Mutating an antibody against a bacterial zinc-binding protein

The target is a bacterial zinc-binding protein, with this sequence: MKKVIVLPCSGIGKPAGEIGRQAAYTLADQLRPEQCVRICLARLMIDEPDSVSLVRDNLVITLDGCPEDCARKNVERIKNKVNHAFHVTDFMNQFPELKPEGILNLGEDGSHLATRLAEHLAAEVDRLTGEGA

The starting antibody Fv, numbered sequentially along its heavy (H:) and light (L:) chains, is: VH: DVQLQESGPSLVKPSQTLSLTCSVTGDSRSFVGWSWIRKFPGNRLEYMGYVDLSGDTYYNPSLKSRISITRDTSKNQYYLDLNSVTTEDTATYYCANRALSYWGQGTLVTVSA VL: DIVLTQSPATLSVTPGNSVSLSCRASQSIREYLHWYQQKSHESPRLLIKYASQSVSGIPSRFSGSGSGTDFTLSINSVETEDFGMYFCQQAFSYPLTFGGGTKLEIK

All structures and binding effects described here are computed predictions, not measurements.

Q: What does H:S54A, in CDR-H2, do to the starting design?

A: It is predicted to strengthen binding. H:Ser54 hydrogen-bonded to the backbone of the target's Arg38 and, through its own backbone, to target Arg43. Alanine only brushes target Val37, Arg38, Ile39 and Leu54. These mostly greasy surroundings may suit a methyl group better than a hydroxyl. This variant becomes the working design.

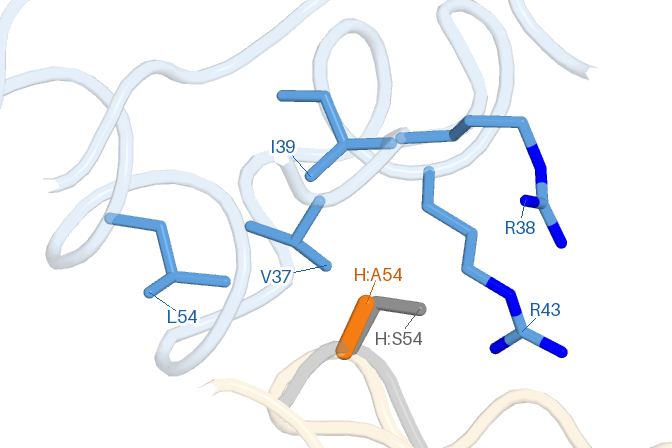
H:S54A near target Val37, Arg38, Ile39, Arg43 and Leu54, with the old side chain gray, the new one orange and target residues blue. Throughout, dashed lines are the polar contacts of just the one model drawn; the description keeps to bonds found in a majority of the models.

Q: What if that side chain grows, with H:A54L?

A: Predicted binding is much weaker. Alanine sat lightly against the target, whereas leucine yields no reliable model of the complex. There is probably too little room for it, however well it matches the hydrophobic neighbors. H:Ala54 stays.

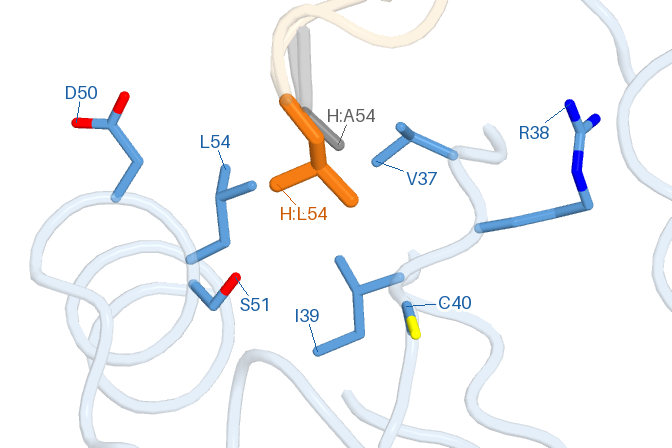
H:A54L laid onto the working design's pose, near target Val37, Arg38, Ile39 and Leu54.

Q: How does H:Y50L, also in CDR-H2, fare?

A: It ranks far lower. H:Tyr50 hydrogen-bonds to the target's Asp29 and Arg38, and without it the antibody finds no convincing placement. Leucine has neither the reach nor the hydroxyl to engage those charged groups, which likely explains the drop. The tyrosine is kept.

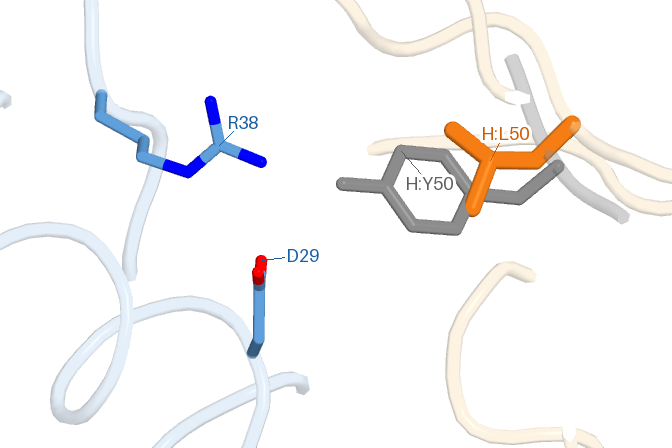
H:Y50L with target Asp29 and Arg38.

Q: What follows from reversing a charge in CDR-H3 with H:R98E?

A: The mutation is predicted to weaken binding sharply. H:Arg98 forms a salt bridge with target Asp29 and hydrogen-bonds to the target backbone at Ala28, Pro33 and Cys36, though it also lies near the positive Arg38. With glutamate, the docking becomes uncertain. An acid would plausibly repel Asp29 and cannot donate hydrogen bonds to backbone carbonyls. It is dropped.

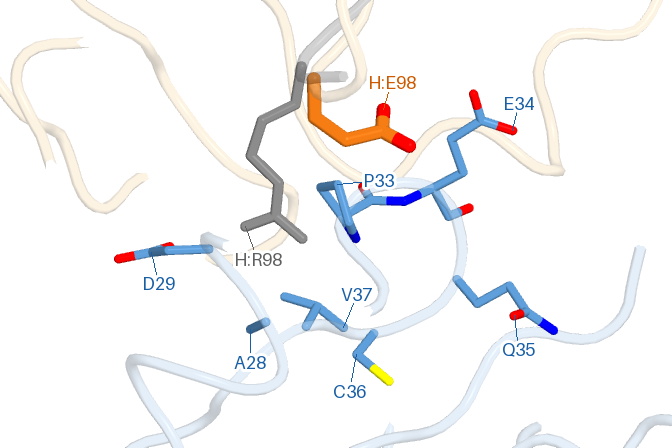
H:R98E laid onto the working design's pose, near target Ala28, Asp29, Pro33 and Cys36.

Q: And L:Y32D, in CDR-L1?

A: This variant ranks far below the working design. L:Tyr32 rests against the target's helical Gln30 and Leu31, while aspartate gives no dependable binding pose. A short, charged side chain seems a poor substitute for a broad ring on this surface, so the ring stays.

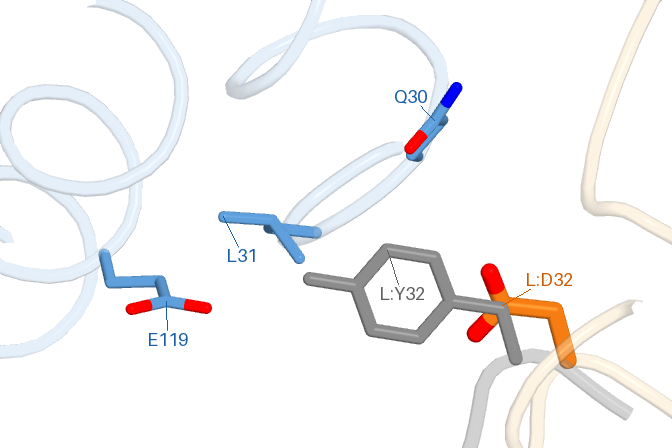
L:Y32D with target Gln30, Leu31 and Glu119.

Q: What happens with H:R98K, which exchanges one basic residue for another?

A: Predicted binding is much stronger. Lysine keeps the salt bridge to target Asp29 and the hydrogen bond to Ala28, remains near Arg38, and gives up the bonds to Pro33 and Cys36. Around it, H:Val32 and H:Leu53 gain packing against target Val37 while H:Asp52 loses it, and H:Tyr50 now also packs against Asp29. The slimmer cation may let its neighbors settle more snugly while preserving the charge pair. The working design now carries H:S54A + H:R98K.

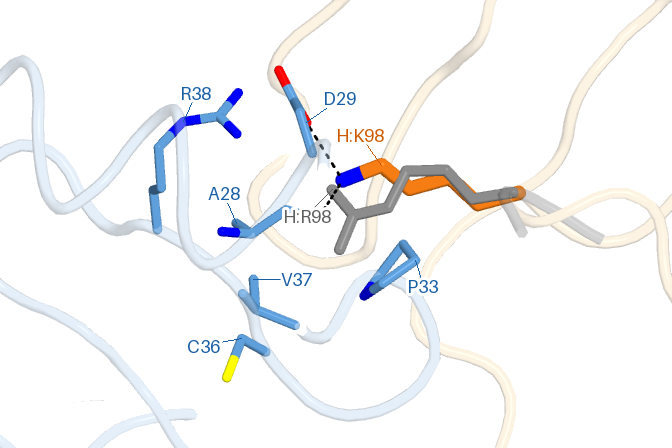
H:R98K with target Ala28, Asp29, Pro33, Cys36, Val37 and Arg38.

Q: What does a larger side chain do in CDR-L3, with L:L96W?

A: It is predicted to weaken binding. L:Leu96 had no consistent contact with the target, and tryptophan merely grazes Asp29. Meanwhile H:Tyr50 loses its hydrogen bond and packing with Asp29, and H:Lys98 loses its bond to target Ala28. The bulky ring apparently disturbs better contacts than it makes. Leucine is retained.

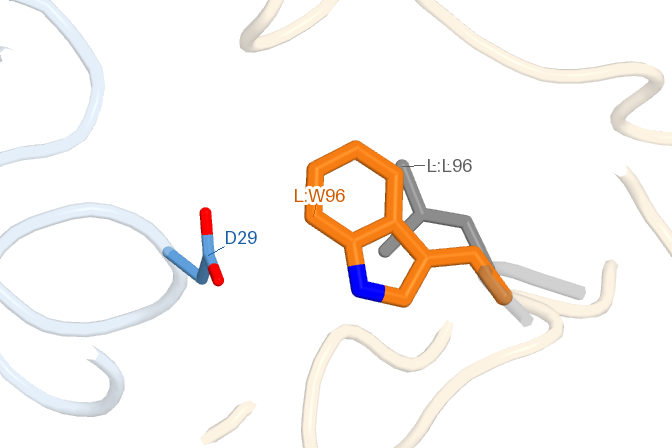
L:L96W with target Asp29.

Q: How does L:Y94R, in the same loop, compare?

A: It ranks much lower. L:Tyr94 packed against target Asp29. Arginine makes a salt bridge there instead, but also brings positive charge close to target Arg38. H:Lys98 is no longer near Arg38, and L:Tyr32 loses its packing on target Gln30. Repulsion and the missing ring may outweigh a salt bridge to an acid that already has a partner. The mutation is set aside.

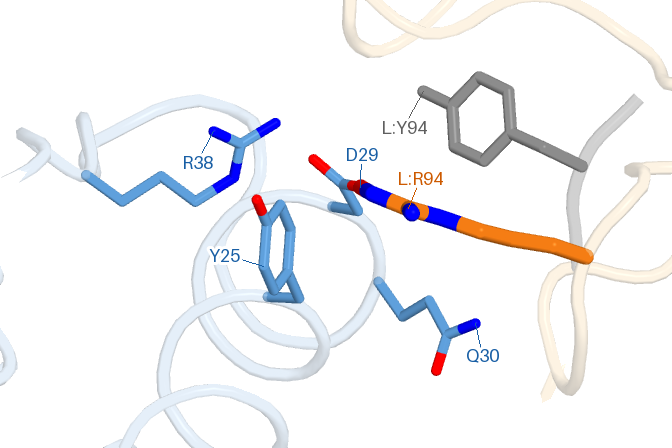
L:Y94R with target Tyr25, Asp29, Gln30 and Arg38.

Q: What about a beta-branched residue in CDR-H2, with H:A54I?

A: Predicted binding is far weaker. In the current working design, the backbone of H:Ala54 hydrogen-bonds to target Arg43. Isoleucine, like leucine, leaves no trustworthy pose. Together these variants suggest a tight spot where the loop needs to approach closely, and alanine remains.

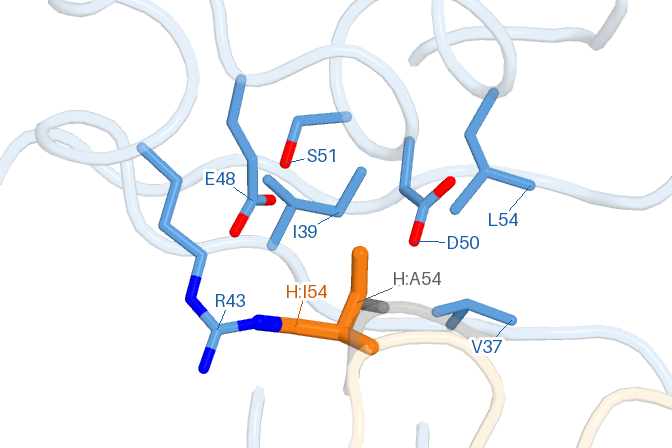
H:A54I with target Val37, Ile39, Arg43, Asp50 and Leu54.

Q: What is the effect of H:D56T, a little further along CDR-H2?

A: It is predicted to weaken binding greatly. H:Asp56 forms a salt bridge with the target's helical Arg43, and with threonine the complex is no longer modelled with confidence. Threonine is polar and similar in size, so the lost negative charge is the likely cause. Aspartate stays.

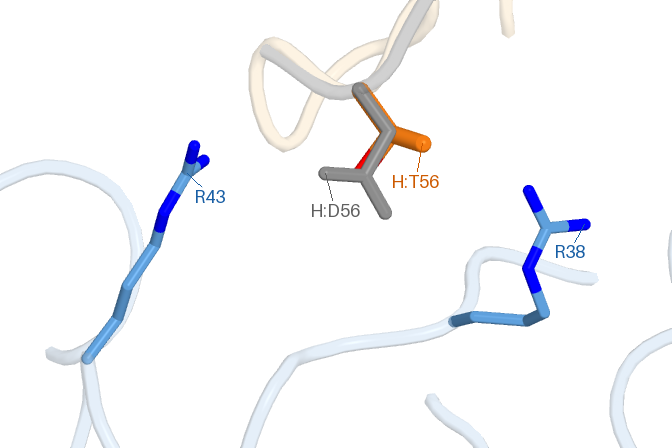
H:D56T laid onto the working design's pose, near target Arg38 and Arg43.

Q: How does the charge reversal H:R29D play out in CDR-H1?

A: Predicted binding is essentially unchanged. Both residues hydrogen-bond to target Lys3 through their own backbone, which presumably makes the side chain unimportant. Even an acid near this lysine brings no evident benefit, and the working design keeps H:Arg29.

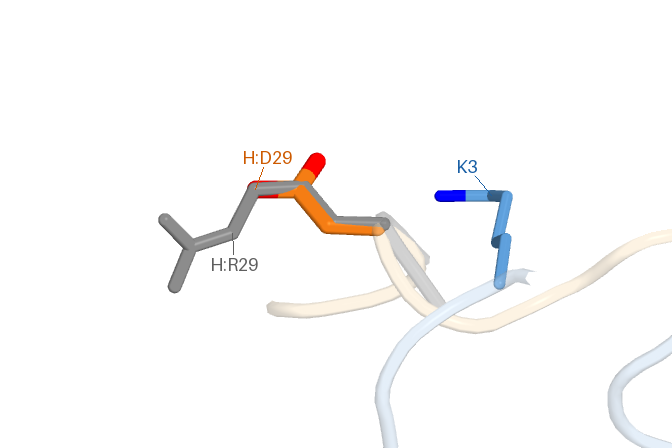
H:R29D with target Lys3.

Q: What does L:S52K do in CDR-L2?

A: The variant ranks about level with the working design. Neither serine nor lysine makes a lasting contact with the target, so the added charge probably has nothing to act on. It is not carried forward.

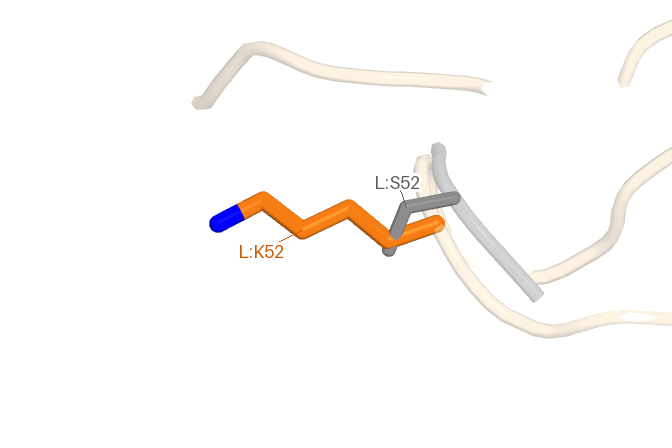
L:S52K, with no target residue close enough to be drawn.

Q: Back in CDR-L1, how does L:Y32E fare?

A: It ranks lower, though the drop is smaller than with aspartate. Glutamate makes only glancing contact with target Gln30 and Leu31, where tyrosine packed, and H:Ser30 loses touch with target Met1. The longer acid may cover a little more of the ring's space, but neither seems to replace its flat surface. L:Tyr32 remains.

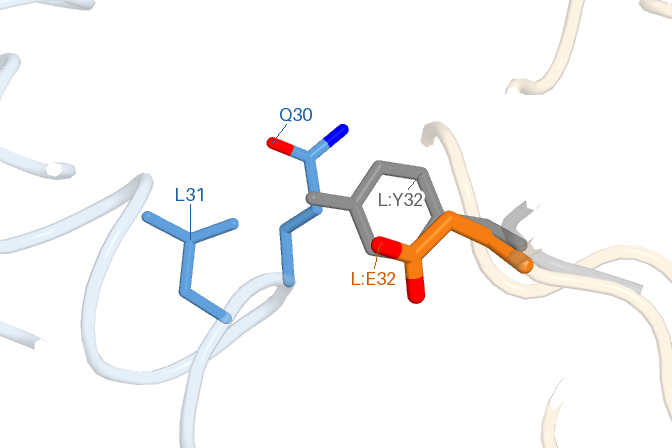
L:Y32E with target Gln30 and Leu31.

Q: What happens when H:D56L puts a hydrophobic residue in CDR-H2?

A: Predicted binding is much weaker. The salt bridge to target Arg43 disappears, and leucine only skims target Arg38. Packing also lapses between H:Ser30 and target Met1, and between L:Tyr32 and target Gln30. As with threonine, an uncharged residue appears ill suited to these arginines, and it is discarded.

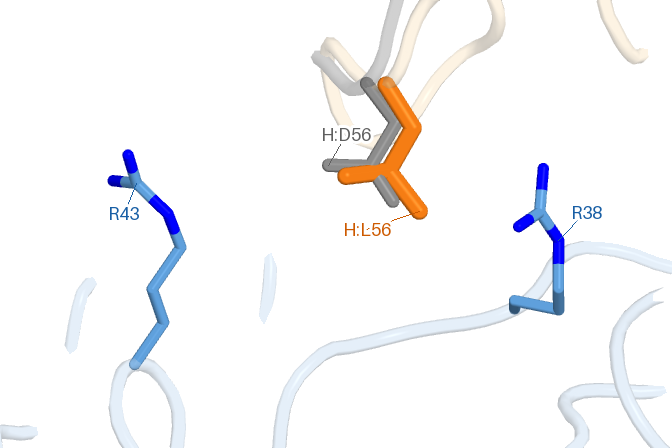
H:D56L with target Arg38 and Arg43.

Q: And H:D56E, at the same position?

A: Predicted binding stays about the same. Glutamate lightly touches target Cys40 and Arg43 without keeping aspartate's salt bridge, and H:Ser30 again leaves target Met1. Set beside threonine and leucine, this suggests that negative charge near the arginines matters more than an exact pairing. With no gain, H:Asp56 is kept.

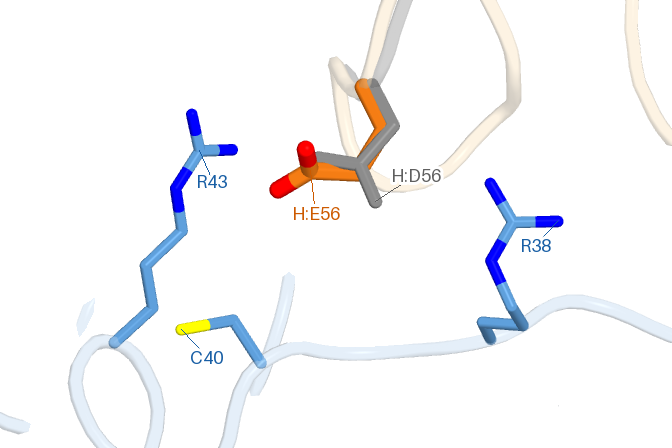
H:D56E with target Arg38, Cys40 and Arg43.

Q: What does removing a hydroxyl in CDR-L3 do, with L:Y94F?

A: It is predicted to weaken binding. Phenylalanine packs against target Asp29 as tyrosine did, and H:Lys98 gains packing there, while the H:Ser30 contact with target Met1 and the L:Tyr32 contact with target Gln30 are lost. The contacts do not clearly explain the result, although the hydroxyl may suit the charged surroundings. L:Tyr94 stays.

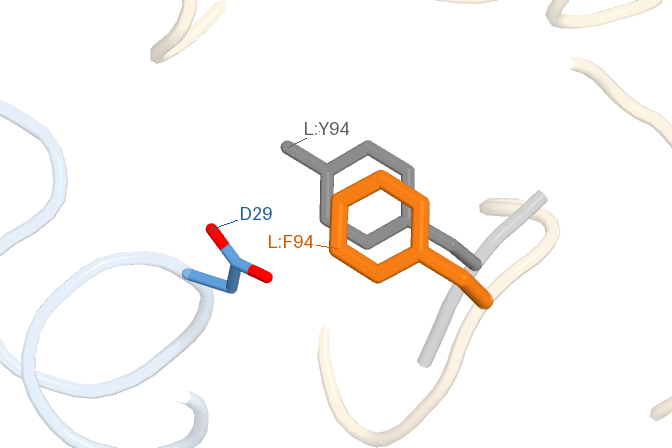
L:Y94F with target Asp29.

The best design overall is H:S54A + H:R98K. It ranks far higher than the start, and its interface is predicted with moderate confidence.

Its sequence is: VH: DVQLQESGPSLVKPSQTLSLTCSVTGDSRSFVGWSWIRKFPGNRLEYMGYVDLAGDTYYNPSLKSRISITRDTSKNQYYLDLNSVTTEDTATYYCANKALSYWGQGTLVTVSA VL: DIVLTQSPATLSVTPGNSVSLSCRASQSIREYLHWYQQKSHESPRLLIKYASQSVSGIPSRFSGSGSGTDFTLSINSVETEDFGMYFCQQAFSYPLTFGGGTKLEIK

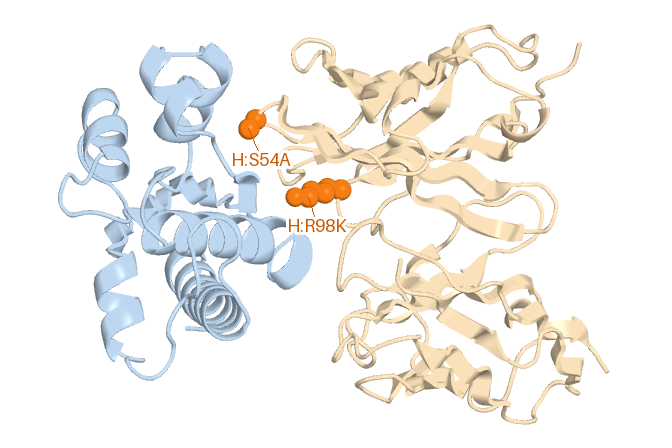
The final complex, with the target pale blue, the binder pale orange and the side chains changed from the start shown as orange spheres.

The predictions favor a binder that surrounds target Asp29 with a positive charge at H:98, preferably lysine, and tyrosines at H:50 and L:94. They also favor a tyrosine at L:32 against target Gln30 and Leu31, a small residue at H:54, with alanine best among those tried, and an acid at H:56 near target Arg43. The modelled interface further includes H:Val32 and H:Leu53 against target Val37, and salt bridges from H:Arg71 to target Asp50 and from L:Arg30 to target Glu119, though these positions were not varied.

The changes disfavored are added bulk at H:54 or L:96, acids at H:98 or L:32, uncharged residues at H:56, leucine at H:50, and arginine or phenylalanine at L:94. H:29 and L:52 each tolerate the substitution tried, with no predicted gain.